The starting design was a 78-residue helical minibinder with no well-defined way of sitting on its target, the putative protein adenylyltransferase MJ0141 from Euryarchaeota. All structures and binding effects here are computed predictions, and none was measured.

Target sequence: MEIIEIIKEFKKDISTILKDKLDRVILFGSYARGDYDEESDVDVLILVKEMPTLKEKQKIIKIASRYSLKYDILISPIIYKKTIKTSFIDEVENYGVEV

Starting binder: QISIFLFFFYFIQFLRREGLISRRASRALLRALDLFEDDELDELSDEEIEAVKSVFTAMRRVGRRRPRTFRELARAAQ

Folding the sequences together gives this model.
């Protein structure tokens, strides 16, 4: 299964936790560029309209861990409010792969 | 406020990124972490803490000494 399809499934699962809070899920880093190796993390930016509670964050990260084990990958999720503007976020929004 | 599950997940990823544990070791630790329900990790009994310490002791072979206790490590990750 290709990484994009794996992250689409991941997005579906976390959307049951985040619901209306979920804005976008963007793959970035080496997997988005195509220059990854076996040691590379699968970098995933989760943009939200409203920050999840601590319990919601725990559930999201547990799902990420289970996907990492199931597909033999290393998902590195980052959750950010969509209104935060940094050079990092701008780069990910411009050069990442939205799923 | 701290989630012990969140702390361990990111700490294991940190150790792997720094080359202090192998990919195989990080996956074994993630499997061990997955045995705990999220709510169960918020407050651990002394017995559960000892089990977690056993996991970190096994990690010593692959990298740097771990901090003194699991709870002290959790505070350091805040």
């Amino acid at each position: 299964m290709e990484i994009i399809e794996i992250i689409k499934e991941f997005k579906k699962d976390i959307s049951t936790i985040l619901k209306d809070k979920l804005d976008r899920v963007i793959l970035f880093g080496s997997y988005a560029r195509g220059d990854y190796d076996e040691e590379s993390d699968v970098d995933v930016l989760i943009l939200v309209k409203e920050m999840p509670t601590l319990k919601e964050k725990q559930k999201i990260i547990k799902i990420a861990s289970r996907y990492s084990l199931k597909y033999d990958i290393l998902i590195s999720p980052i959750i950010y409010k969509k209104t935060i503007k940094t050079s990092f976020i701008d780069e990910v929004e411009n050069y990442g792969v939205e799923v | 406020q701290i989630s012990i599950f969140l702390f361990f997940f990111y700490f294991i990823q940190f150790l792997r990124r720094e080359g202090l544990i192998s990919r195989r070791a990080s996956r074994a630790l993630l499997r061990a972490l997955d045995l705990f329900e999220d709510d169960e990790l918020d407050e651990l009994s002394d017995e559960e803490i000892e089990a977690v310490k056993s996991v970190f002791t096994a990690m010593r072979r692959v990298g740097r000494r771990r901090p003194r206790t699991f709870r002290e490590l959790a505070r350091a990750a805040q």

The first mutant, S3N/Y10R/R27Q, altered the binder's opening loop, helix 1 and helix 2. Without a reliable pose, the old residues had no assignable partners. Predicted binding was about the same, the placement stayed uncertain, and the start remained the running best.

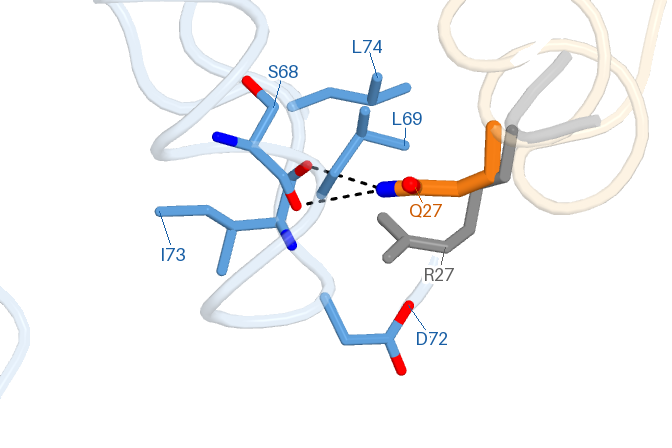
R27Q near target S68, L69 and D72 to L74, with the old side chain gray, the new one orange and target residues blue. In every panel, a dashed line is a polar contact in that particular model; the text counts only contacts that most of the models share.

Y10W/R23N/D42L enlarged an aromatic in helix 1 and removed charges from helix 2 and a loop, again at positions with no known partners. Predicted binding was weaker, and no dependable interface emerged to explain why.

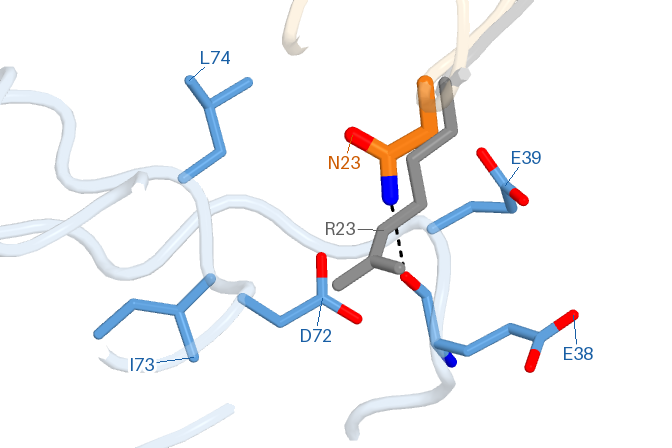
R23N with target E38, E39 and D72 to L74.

Y10L alone swapped that same unplaced tyrosine for an aliphatic side chain. It was predicted to be harmful. The binder still had no settled position, so the loss could not be traced to a contact.

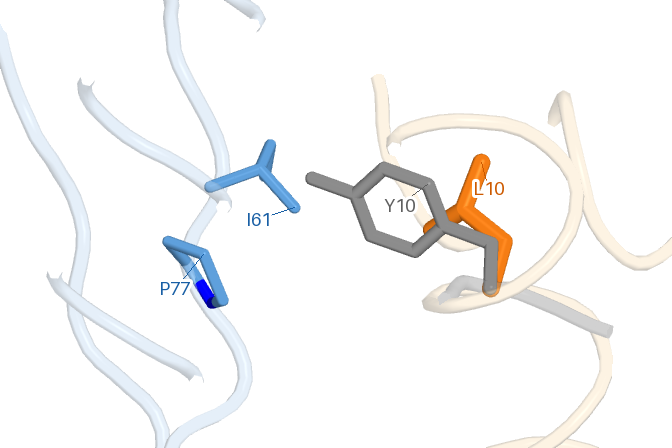
Y10L beside target I61 and P77.

R27L/L30A/D42S changed two helix 2 residues and the loop aspartate, none with an established contact. Predicted binding weakened, and the docking remained too uncertain to interpret.

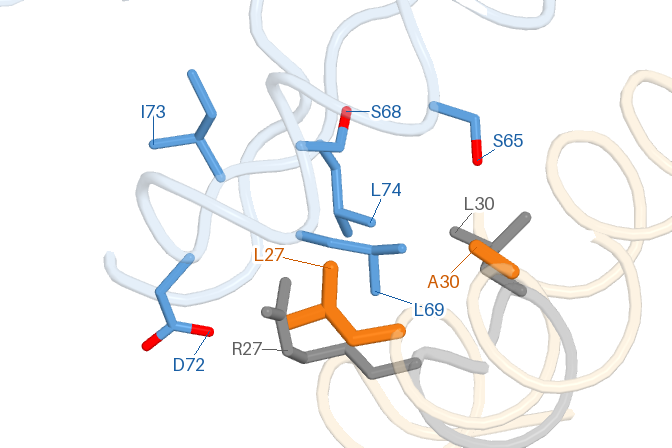
R27L and L30A with target S65, S68, L69 and D72 to L74.

S3D/Q13Y/R16Q made the opening loop and helix 1 more negative overall and added a ring, still without known partners. This was predicted to be harmful, and it too lacked a credible pose.

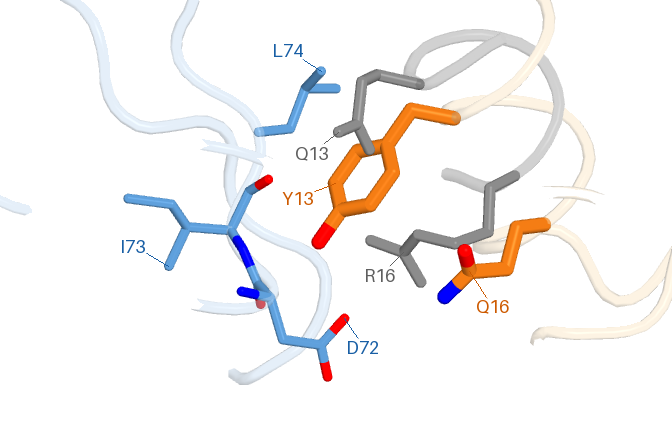
Q13Y and R16Q near target D72 to L74, with the old binder overlaid on the new pose.

R16E reversed the charge of one unplaced helix 1 residue. Predicted binding was weaker. The positive charge may have been useful, but there were no trustworthy contacts to show it.

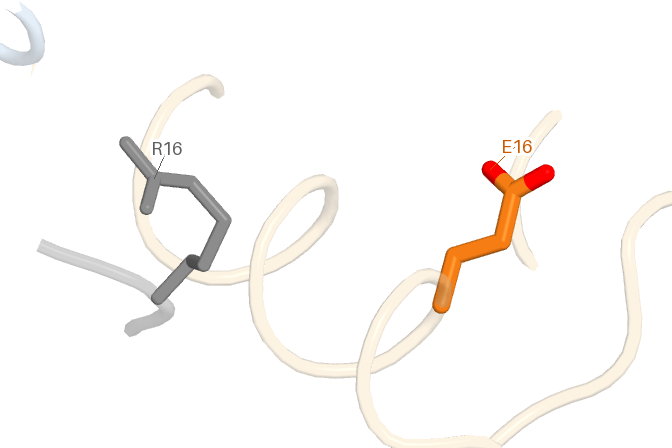
R16E, with the old binder overlaid on the new pose and no target residue near enough to draw.

R23K exchanged one basic residue for another in helix 2, where the arginine had no defined partner. Predicted binding was much stronger, and this became the running best. The binder now had a clear pose, with K23 hydrogen bonding through its backbone to target E39, bonding to the backbone of target D72 and resting against target L74. Lysine's compact charged tip may fit between these acidic loops better than arginine's broad one.

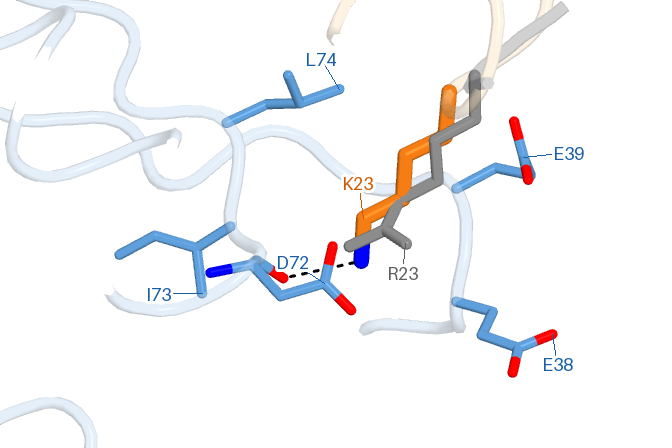
R23K among target E38, E39 and D72 to L74.

R27L/D46P/L73I was built on that design. Binder R27 had hydrogen bonded to the backbone of target S68 and L69 and formed a salt bridge with target D72, while the other two residues, in helices 3 and 4, had no lasting target contact. The set was predicted to be helpful and was carried forward. L27 lay against target S68 and D72, and P46 and I73 stayed out of the interface. Elsewhere, binder Q13 gained a hydrogen bond to the backbone of target P77, and binder R17 traded a salt bridge with target D43 for contact with target I78. The binder may have seated itself better overall, but no single change could be credited.

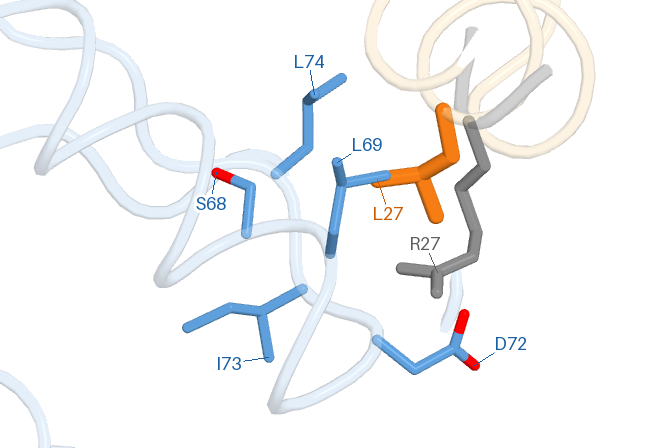
R27L with target S68, L69 and D72 to L74.

Next came L30I/E40R. Binder L30 in helix 2 had touched target L69, and E40 sat in a loop without a regular partner. Predicted binding was far stronger, making this the running best. I30 reached both S65 and L69 on the target helix, while R40 made no persistent contact and binder R17 lost its hold on target S76 and I78. The branched isoleucine may have fitted the helix surface better, or the charge reversal may have suited the acidic site from a distance. The two were not tested apart.

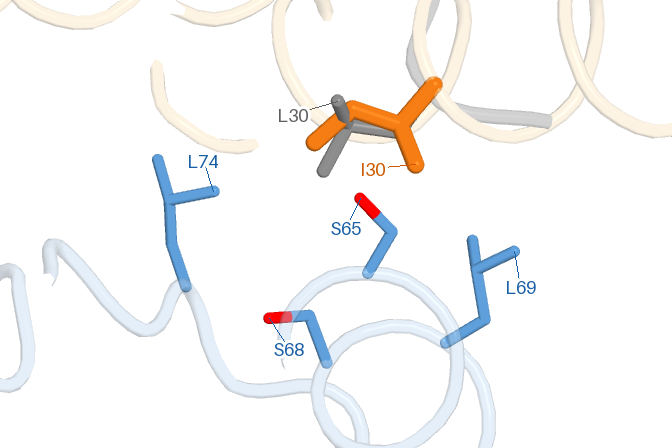
L30I with target S65, S68, L69 and L74.

In S3D/F5Y/A76D, binder S3 had hydrogen bonded to target Q58, F5 had lain across target I61, K62 and S65, and A76 in helix 4 had grazed target K57. Predicted binding was much weaker. D3 kept the bond to Q58 and Y5 added one to S65, but D76 made no lasting contact and binder L6 lost target K57. The added negative charges may have unsettled this end of the interface, though the contacts did not single out a cause.

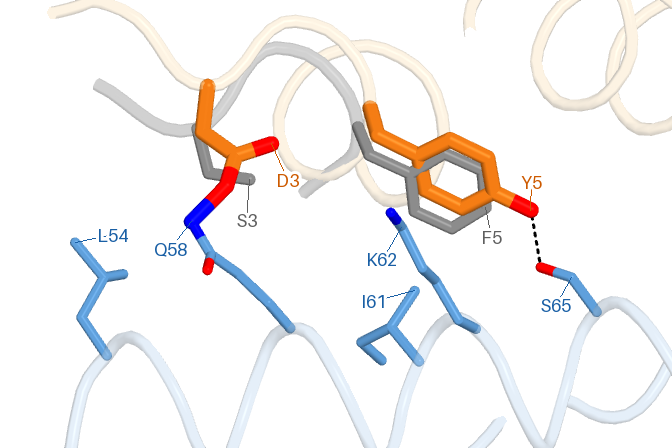
F5Y and S3D with target L54, Q58, I61, K62 and S65.

S26A/S54R/F56K changed a helix 2 serine that leaned on target L74 and two helix 3 residues outside the interface. It was predicted to be harmful. A26 still touched L74, but binder K23 lost target I73, and the salt bridge to target K62 passed from binder E37 to D34. Replacing phenylalanine with lysine could have disturbed the binder's own packing, although that was not isolated.

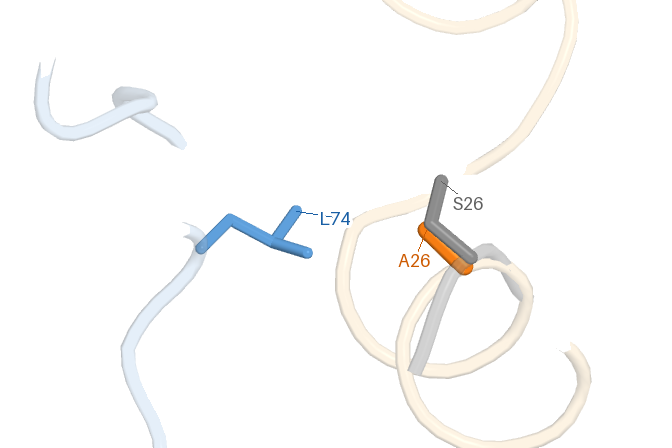
S26A against target L74.

F5Y was then tried alone, adding a hydroxyl to the ring that covered target I61, K62 and S65. The change was predicted to be harmless, with no clear gain, and was not kept. Y5 stayed on I61 and K62 and hydrogen bonded to S65. That suggested the earlier large loss had depended on S3D, A76D or the combination.

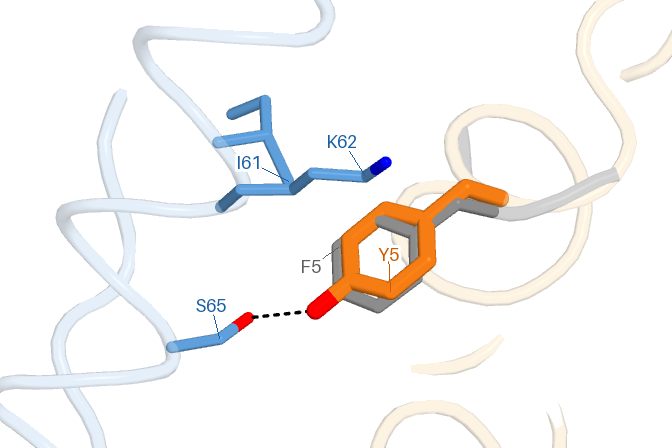
F5Y with target I61, K62 and S65.

K23R/L27R restored two original arginines. Binder K23 had been bridging the target loops, with a salt bridge to E38, hydrogen bonds to E38, E39 and D72, and contact with I73, while L27 had touched target S68. Predicted binding was weaker. Both arginines formed salt bridges with target D72, but position 23 lost E38 and I73. Two bulky cations sharing one aspartate may have been a poor trade for the lysine's fit, consistent with the R23K result.

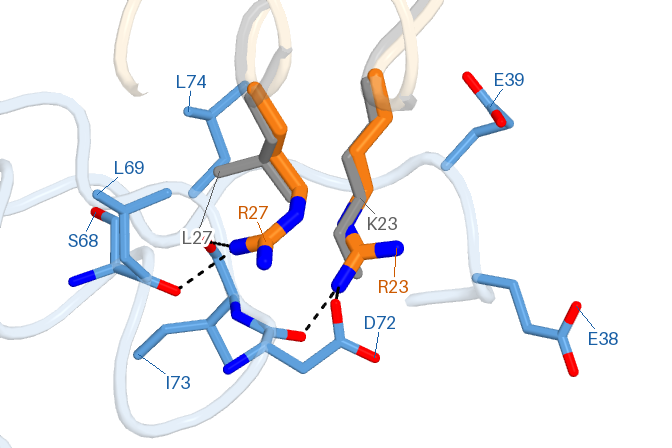
K23R and L27R with target E38, E39, S68, L69 and D72 to L74.

Y10W/Q13E altered two helix 1 residues. Binder Y10 had only brushed target K57, whereas Q13 had hydrogen bonded to target S76 and the backbone of P77. The pair was predicted to be very harmful. W10 picked up target I61, and E13 kept S76 but lost the P77 bond and sat near target D41. Glutamate cannot normally donate a hydrogen bond to a backbone carbonyl, and it would repel the aspartate. That was a plausible cause, though the larger ring may also have contributed.

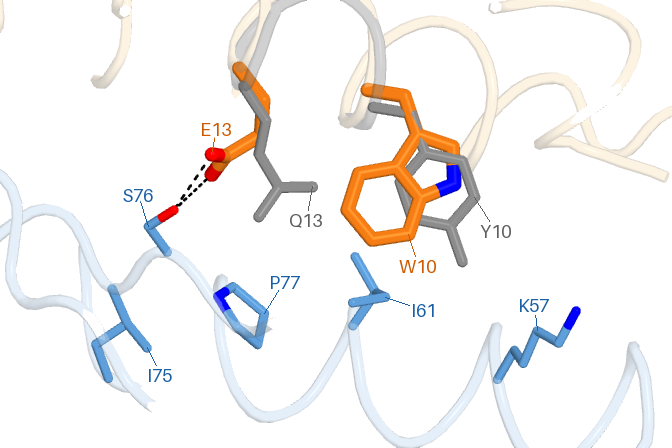
Q13E and Y10W with target K57, I61 and I75 to P77.

S3Q/F5W enlarged the serine bonded to target Q58 and the ring lying on target I61, K62 and S65. Predicted binding was essentially unchanged, so the running best stood. Q3 touched Q58 without the hydrogen bond, and W5 shifted from I61 to Q58 while keeping K62 and S65. This end of the site appeared to tolerate different aromatics.

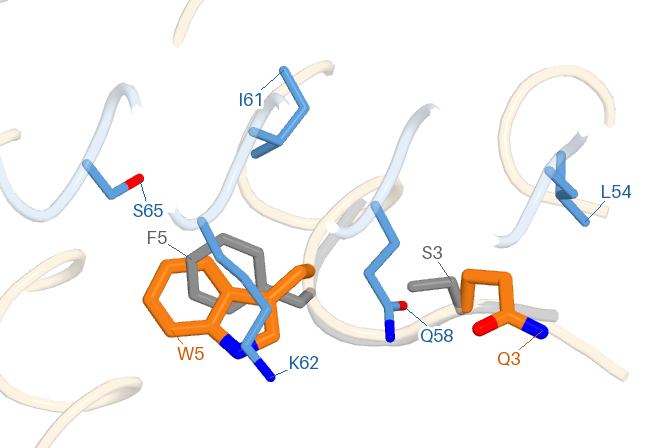
F5W and S3Q with target L54, Q58, I61, K62 and S65.

In R16V/A77F, binder R16 had formed salt bridges with target E39 and D41, bonded to the E39 backbone and rested on target L74. A77 in helix 4 had just reached target L54. Predicted binding was far weaker. V16 retained only L74, F77 found no stable partner, and binder L6 and Q13 also lost contacts. Removing the arginine from the acidic loop was the likeliest reason, although the bulky phenylalanine could have shared in the loss.

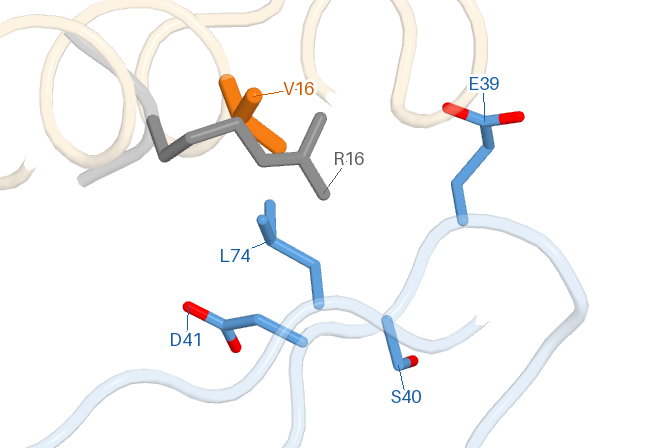
R16V with target E39, S40, D41 and L74.

The best design overall was R23K/R27L/L30I/E40R/D46P/L73I, with a confidently modelled interface and much stronger predicted binding than the start.

Final binder: QISIFLFFFYFIQFLRREGLISKRASLALIRALDLFEDDRLDELSPEEIEAVKSVFTAMRRVGRRRPRTFREIARAAQ

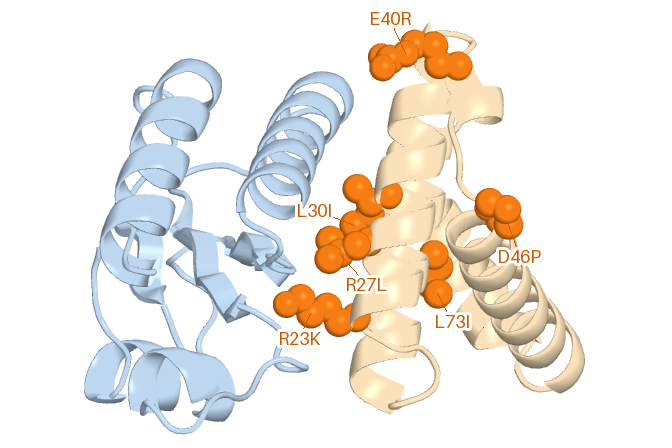
The final complex, with the target pale blue, the binder pale orange and side chains that differ from the start as orange spheres.

For this target, the predictions favored a binder that gripped it with helices 1 and 2. The acidic target loop from E38 to D41 suited positive side chains, namely arginine at binder position 16 and lysine at 23, the latter being the best-supported single choice. Glutamine at 13 supplied neutral hydrogen bonds to target S76 and P77.

The target helix from K57 to L69 suited mostly nonpolar cover, with an aromatic at binder 5 (phenylalanine or tyrosine, and apparently tryptophan), then L6, F9, L27 and I30. Binder S26 and R31 added contact with target L74 and L69, while binder D34 and E37 paired with target R66 and K62.

The predictions argued against restoring arginine at 23 and 27, placing an acid at 13 near target D41, and removing the positive charge at 16. Mutants that put charge or bulk at 54, 56, 76 or 77 were also disfavored, though most of these cautions rested on changes made in combination.